The target was a TetR/AcrR family transcriptional regulator from uncultured Ruegeria sp.

Target sequence: MVKRKTGDKLGDIRRATIAEVVECRSSAASVIAIAKRAGLAVGTVYRYYENKEQLLRAVYLAVKTELHNAMMTAAAEASGSKAKIRSMWFAVLARHKGLI

Starting minibinder sequence: SELEELKEELLKIFENDSEEAQKLKMEIKKEIIDYIKNSDDKDLKAISDDELEEFADYLVDAVIDILKGDKDPKKFEKEFLKSFNIMKNN

Predicted structure:
Amino acid sequence: MVKRKTGDKLGDIRRATIAEVVECRSSAASVIAIAKRAGLAVGTVYRYYENKEQLLRAVYLAVKTELHNAMMTAAAEASGSKAKIRSMWFAVLARHKGLI
Amino acid sequence: SELEELKEELLKIFENDSEEAQKLKMEIKKEIIDYIKNSDDKDLKAISDDELEEFADYLVDAVIDILKGDKDPKKFEKEFLKSFNIMKNN
Repeated sequence: MVKRKTGDKLGDIRRATIAEVVECRSSAASVIAIAKRAGLAVGTVYRYYENKEQLLRAVYLAVKTELHNAMMTAAAEASGSKAKIRSMWFAVLARHKGLI
Repeated sequence: SELEELKEELLKIFENDSEEAQKLKMEIKKEIIDYIKNSDDKDLKAISDDELEEFADYLVDAVIDILKGDKDPKKFEKEFLKSFNIMKNN
């Protein structure tokens, strides 16, 4: 199978942004450091995002959307309201572990 | 769908901050704490008892905040960083 998008640059930027923000313990992470962690030129990151604020907003929204989808998937697989509710919380816990 | 109805029902329960909401939060919090205390995961096992209570409170609230669809990234960032700092530092 041939993938037209060779590498998930947006995914790489997202993961690098989260890692850099966690390591810096704030939104003070620089775009330069994020690009380096992602293995990308700084110009490549700026091709997707106008500035750091836009990058952070986009990345956190994407993470929140991913968590929401994981919660719904887990709940759909569980049987019964209590089990569905419980599975939503454990899906979030599992995703936090995967983000490290 | 059945799942969307459950989501809406959950949001109604927690939006009112009712006695039912508090009981559900307490049950889920206890399950999270028990899971973490019995986990083989090194990062989870390293969480101190004091930090575990705080982390469980975060997880209980995180699902509801995600379901609400709040688009404020600074709130999510702050809470998200707190949970990672707890796991990473312990």

All structures and binding effects here were computed, not measured.

## Design 1

Let's talk about binder replacements D43->E, I66->F and L81->N. Together they hurt predicted binding. Binder I66 had rested against target K64, L67, H68 and M71, and binder L81 against target V21 and V22, while D43 had no lasting contact. The variant could not be placed reliably. Crowding at 66 or polarity at 81 may have spoiled the packing.

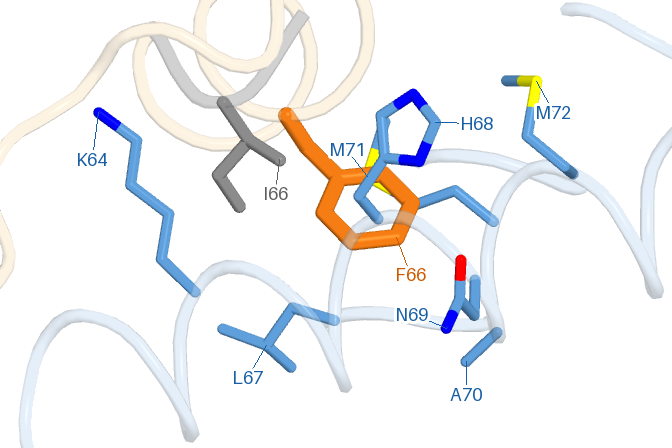
I66->F overlaid on the earlier pose near target K64, L67, H68 and M71, with the old side chain gray, the new orange and the target blue. Only one of the repeated predictions is pictured each time, with dashes for its possible hydrogen bonds; the text counts only contacts that most of the models share.

## Design 2

Predicted binding with I66->Y and D70->M worsened. Binder D70 had formed a backbone hydrogen bond with target K64, beside the patch covered by I66. No dependable pose emerged. A ring may again have been too bulky at 66, though neither replacement was tested alone.

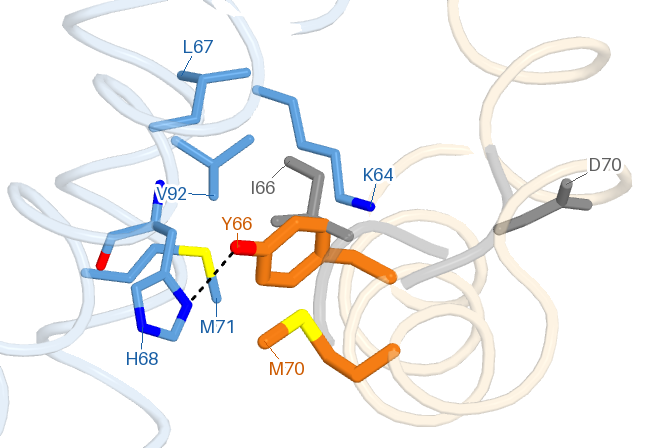
I66->Y and D70->M with target K64, L67, H68 and M71.

## Design 3

The variant carrying K7->H, Y35->F, I66->L and D70->E showed reduced predicted binding. Binder K7 had hydrogen-bonded to target H68, and Y35 had leaned on target F90 and L93. Positions 66 and 70 had both met target K64. Despite fairly conservative chemistry, placement became uncertain, leaving the cause unresolved.

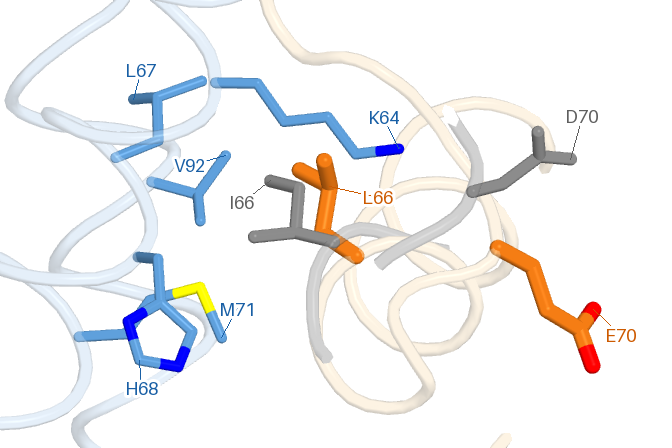
I66->L and D70->E overlaid on the earlier pose near target K64, H68 and M71.

## Design 4

L3->Y and E77->N vs. the running best in predicted binding: advantage to the running best. Binder L3 had touched target A76, and E77 had lain against target Y60. Tyrosine may have been too large or asparagine too short, but there was no trustworthy pose to check.

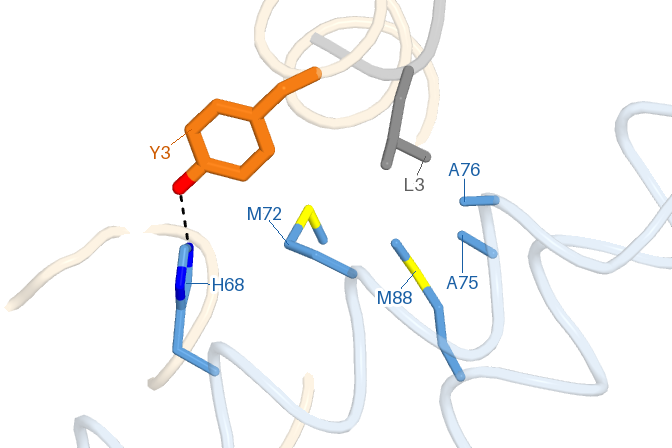
L3->Y with target M72, A75 and A76.

## Design 5

Let's talk about L59->V, D65->M and D70->L. They left predicted binding about the same and were not kept. Binder L59 had packed against target V92 and L93; in a shifted pose, the shorter valine only grazed target W89 and L93. Binder position 65 lost its faint contact with target K64, and position 70 traded its hydrogen bond for a light touch. These thinner contacts did not explain the tie.

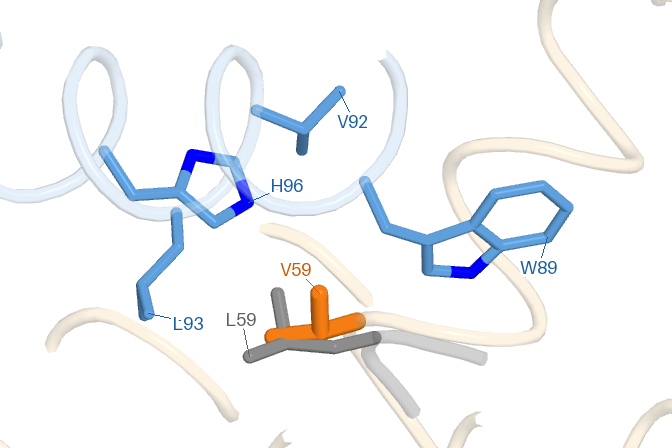
L59->V with target W89, V92 and L93.

## Design 6

Modelled binding with F14->M and L67->V worsened. Binder F14 had met target W89, and binder L67 target M71. The variant had no reliable placement, perhaps because smaller side chains left this hydrophobic surface poorly covered.

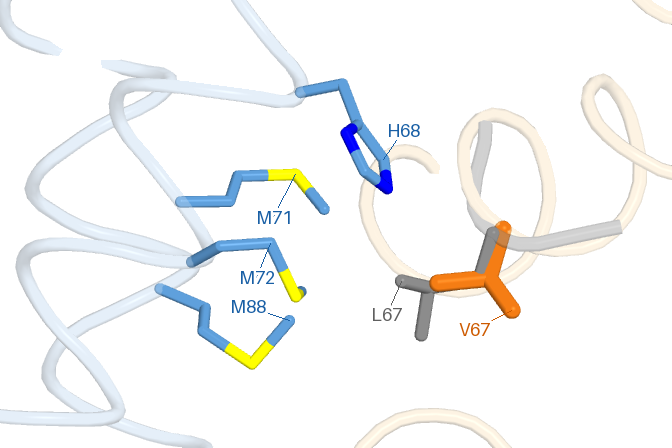
L67->V with target M71, M72 and M88.

## Design 7

The L67->H, P73->Q and M87->W variant showed reduced computed binding, so the start remained the running best. The original residues had contacted target M71, R57/Y60 and K97, respectively. New contacts could not be assigned. Polarity against methionine, a looser loop and tryptophan's bulk were all plausible costs.

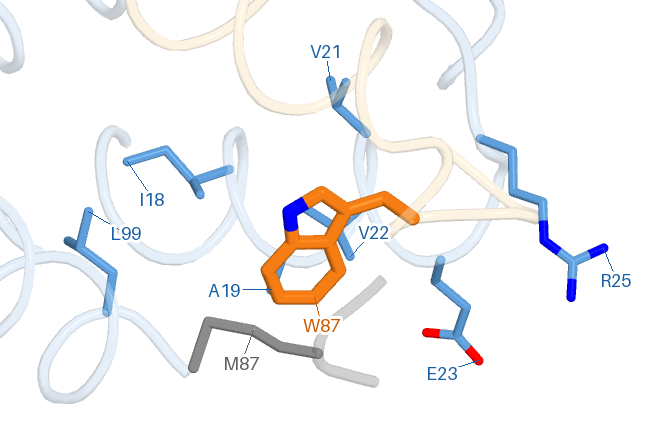
M87->W overlaid on the earlier pose, with target V21, V22, R25 and L99.

## Design 8

K30->E, E51->D and F84->L vs. the running best: a large predicted binding advantage to the variant, which became the running best. Binder positions 30 and 51 had no stable target contact before or after. Binder L84 kept phenylalanine's partners, target V22, H96 and I100.

The pose shifted, adding a salt bridge from binder D70 to target K64, and packing of binder F76 and F80 against target K64 and Y60, respectively. The smaller leucine may have let its helix settle better, but its contribution was not isolated.

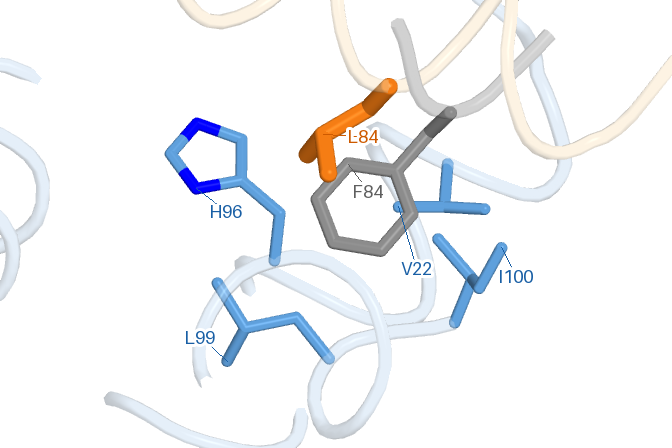
F84->L with target V22, H96, L99 and I100.

## Design 9

Let's talk about L3->E and I28->T. They helped predicted binding and were carried forward. Binder position 3 remained peripheral, brushing target H68 and M72 instead of M72 and A76. Binder T28 retained target W89 but lost target I85.

Elsewhere, binder L6 gained target A76 and L10 gained target K84, while D70 reverted from a salt bridge to a backbone hydrogen bond. Better seating of the binder's first helix may have accounted for the gain.

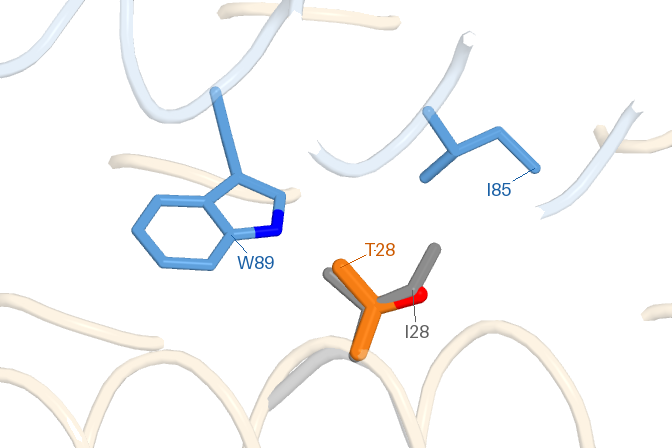
I28->T with target I85 and W89.

## Design 10

Predicted binding with I32->V, Y58->H and L67->P worsened sharply. Binder I32 had contacted target W89, Y58 had hydrogen-bonded to target H96, and binder L67 had nestled against target M71 and M88. No credible pose remained. Proline interrupts helical hydrogen bonding, making it the likeliest, though unproven, cause.

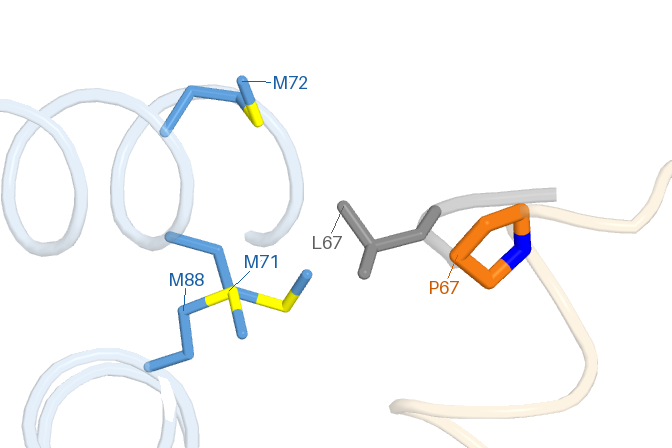
L67->P overlaid on the earlier pose near target M71, M72 and M88.

## Design 11

The I13->L, A62->L, E79->F and N85->I variant showed improved predicted binding and became the running best. Binder I85 kept asparagine's contact with target R25 and added target V22, a natural partner for a nonpolar side chain. Binder L62 newly grazed target V92 and H96, position 13 still brushed target S81 and I85, and position 79 stayed unengaged.

Binder D65 gained a salt bridge to target K64, while binder E31 lost its bridge to target R86 and Y58 lost target H96. Added hydrophobic packing may have outweighed those losses.

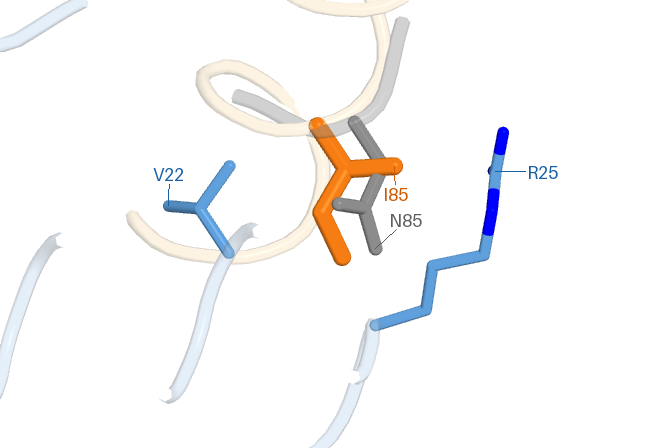
N85->I with target V22 and R25.

## Design 12

L44->E and F80->Y vs. the running best in computed binding: roughly a tie, so neither was kept. Binder position 44 exchanged packing against target L93 for a salt bridge to target K97, which binder D41 released. Binder Y80 retained target Y60, V63 and H96, swapping target L99 for L67. The gains and losses apparently balanced.

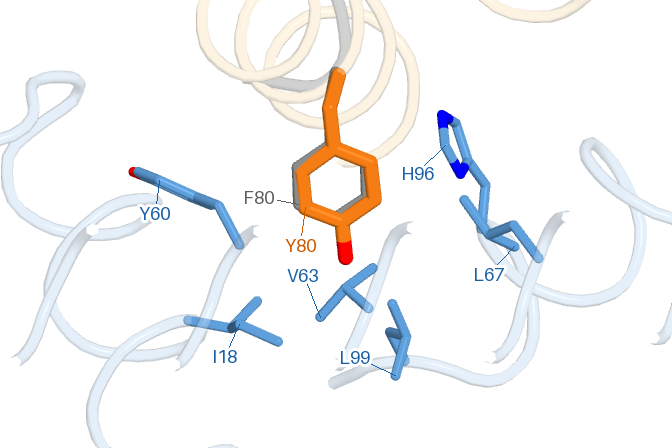
F80->Y with target Y60, V63, L67, H96 and L99.

## Design 13

Let's talk about E27->Y and M87->Q. They hurt predicted binding badly, and the binder adopted a different pose. Binder E27's salt bridge to target K82 vanished, with tyrosine finding no steady partner. Binder position 87 left target H96, K97 and I100 for R86. Removing both a charge pair and a nonpolar contact may have undermined the earlier arrangement.

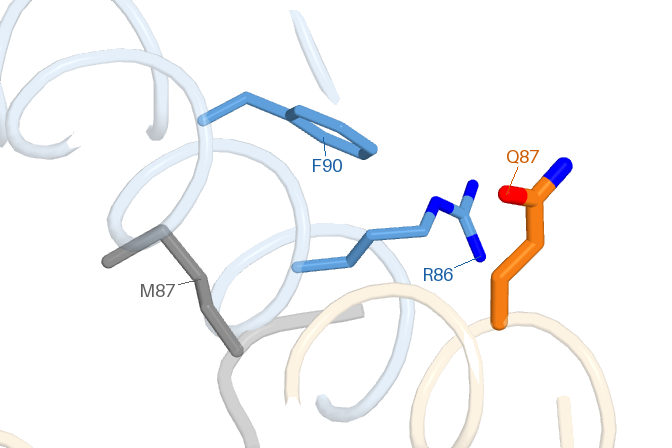
M87->Q with target R86 and F90, the old binder overlaid on the new pose.

## Design 14

Modelled binding with Y35->K, I66->M, F80->W and L84->D worsened greatly. In a different pose, binder position 35 left target W89, F90 and L93 for H68, and M66 retained only target L67. Binder W80 moved to target F90 and L93, while D84 lost leucine's contacts. Charges at 35 and 84 probably suited their largely hydrophobic sites poorly.

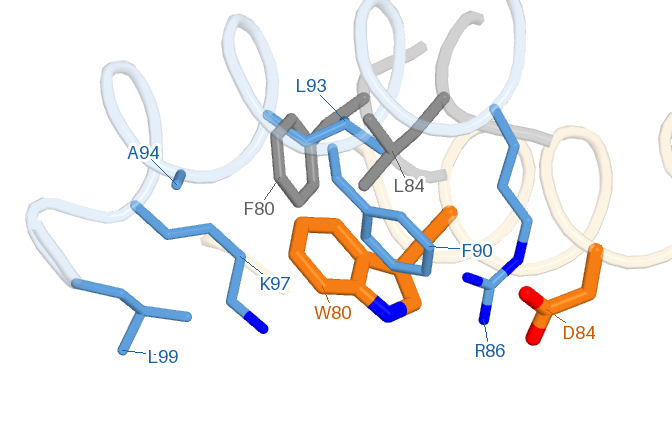
F80->W and L84->D with target F90, L93 and K97, the old binder overlaid on the new pose.

## Design 15

The E3->L, E31->Q, Y35->L and I85->E variant showed much weaker predicted binding and docked differently. Binder position 3 lost target M72, and position 85 lost target V22 and R25. Binder position 31, previously skimming target K82 and W89, hydrogen-bonded to target K64, and L35 moved to target M72. Losing the ring at 35 and adding charge at 85 may both have contributed.

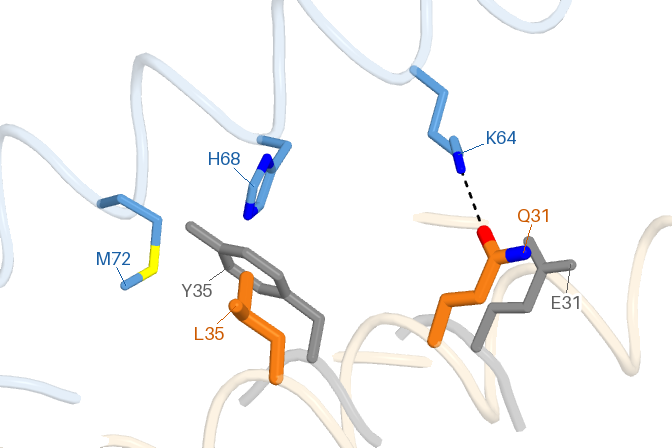
Y35->L and E31->Q with target K64, H68 and M72, the old binder overlaid on the new pose.

## Design 16

E27->Q, I32->M and D65->M vs. the running best in predicted binding: advantage to the running best. The pose changed, and the salt bridges to target K82 and K64 disappeared. Binder Q27 had no lasting partner, M65 met target H96, and position 32 moved from target W89 to M71. The acids may have helped orient the binder, although D65->M had been tolerated in design 5, before its bridge formed.

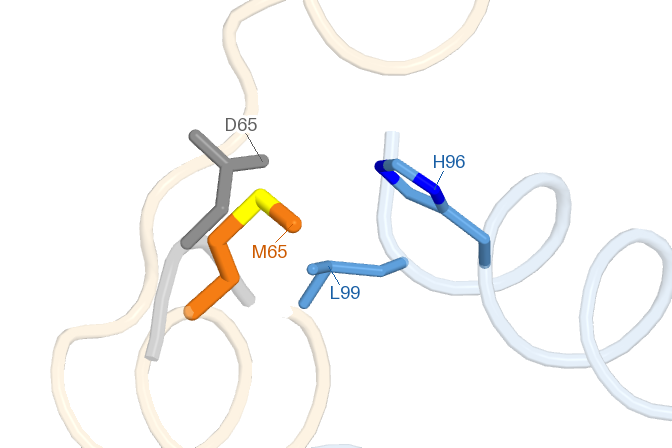
D65->M with target H96 and L99, the old binder overlaid on the new pose.

## Design 17

Let's talk about E27->W and Y35->V. They hurt predicted binding severely. The binder sat differently: W27 merely brushed target K64 in place of the bridge to target K82, and V35 met target H68 instead of W89, F90 and L93. Tryptophan could not supply the charge, and valine probably lacked tyrosine's reach.

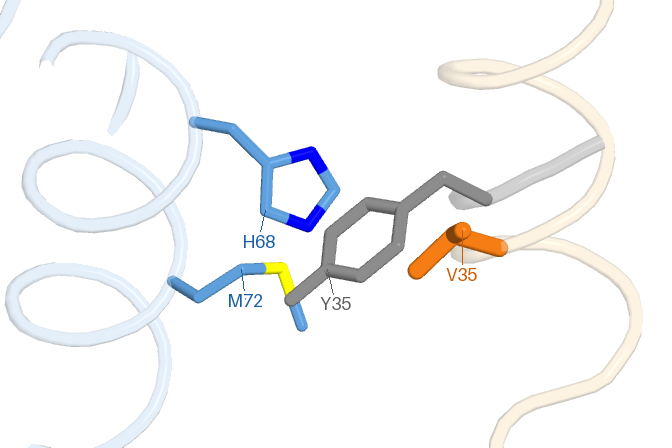
Y35->V with target H68 and M72, the old binder overlaid on the new pose.

## Overall best

Design 11 was the overall best, with far better predicted binding than the start. It carried L3->E, I13->L, I28->T, K30->E, E51->D, A62->L, E79->F, F84->L and N85->I.

Final sequence: SEEEELKEELLKLFENDSEEAQKLKMETKEEIIDYIKNSDDKDLKAISDDDLEEFADYLVDLVIDILKGDKDPKKFEKFFLKSLIIMKNN

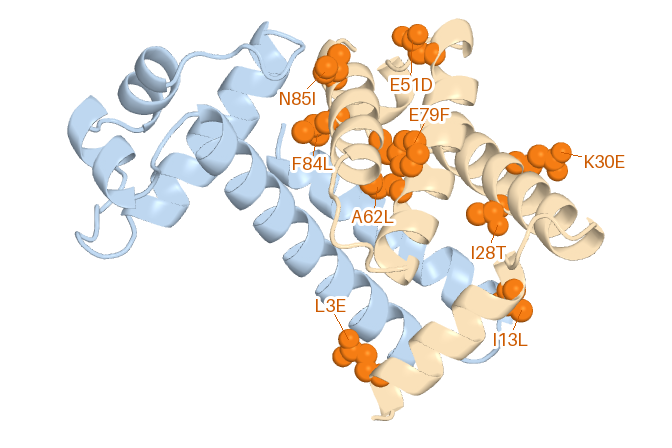
The final complex, with the target pale blue, the binder pale orange and changed side chains as orange spheres.

The predictions favored broad hydrophobic coverage. Binder I32, Y35, L44, F55 and L59 covered the target surface formed by W89, F90, V92 and L93. Aliphatic binder V63, I66 and L67 surrounded target M71, and binder L6 and L10 flanked target K84. Aromatic binder F76 and F80 met target Y60 and V63, while nonpolar binder L81, L84, I85 and M87 covered the region around target V22, H96 and I100. Acids at binder 27, 41 and 65 paired with target K82, K97 and K64, respectively.

The predictions disfavored designs with rings at binder 66, proline at 67, charge at 84 or 85, or replacement of E27 or Y35. Because replacements always came in groups, each single-position preference remained an inference.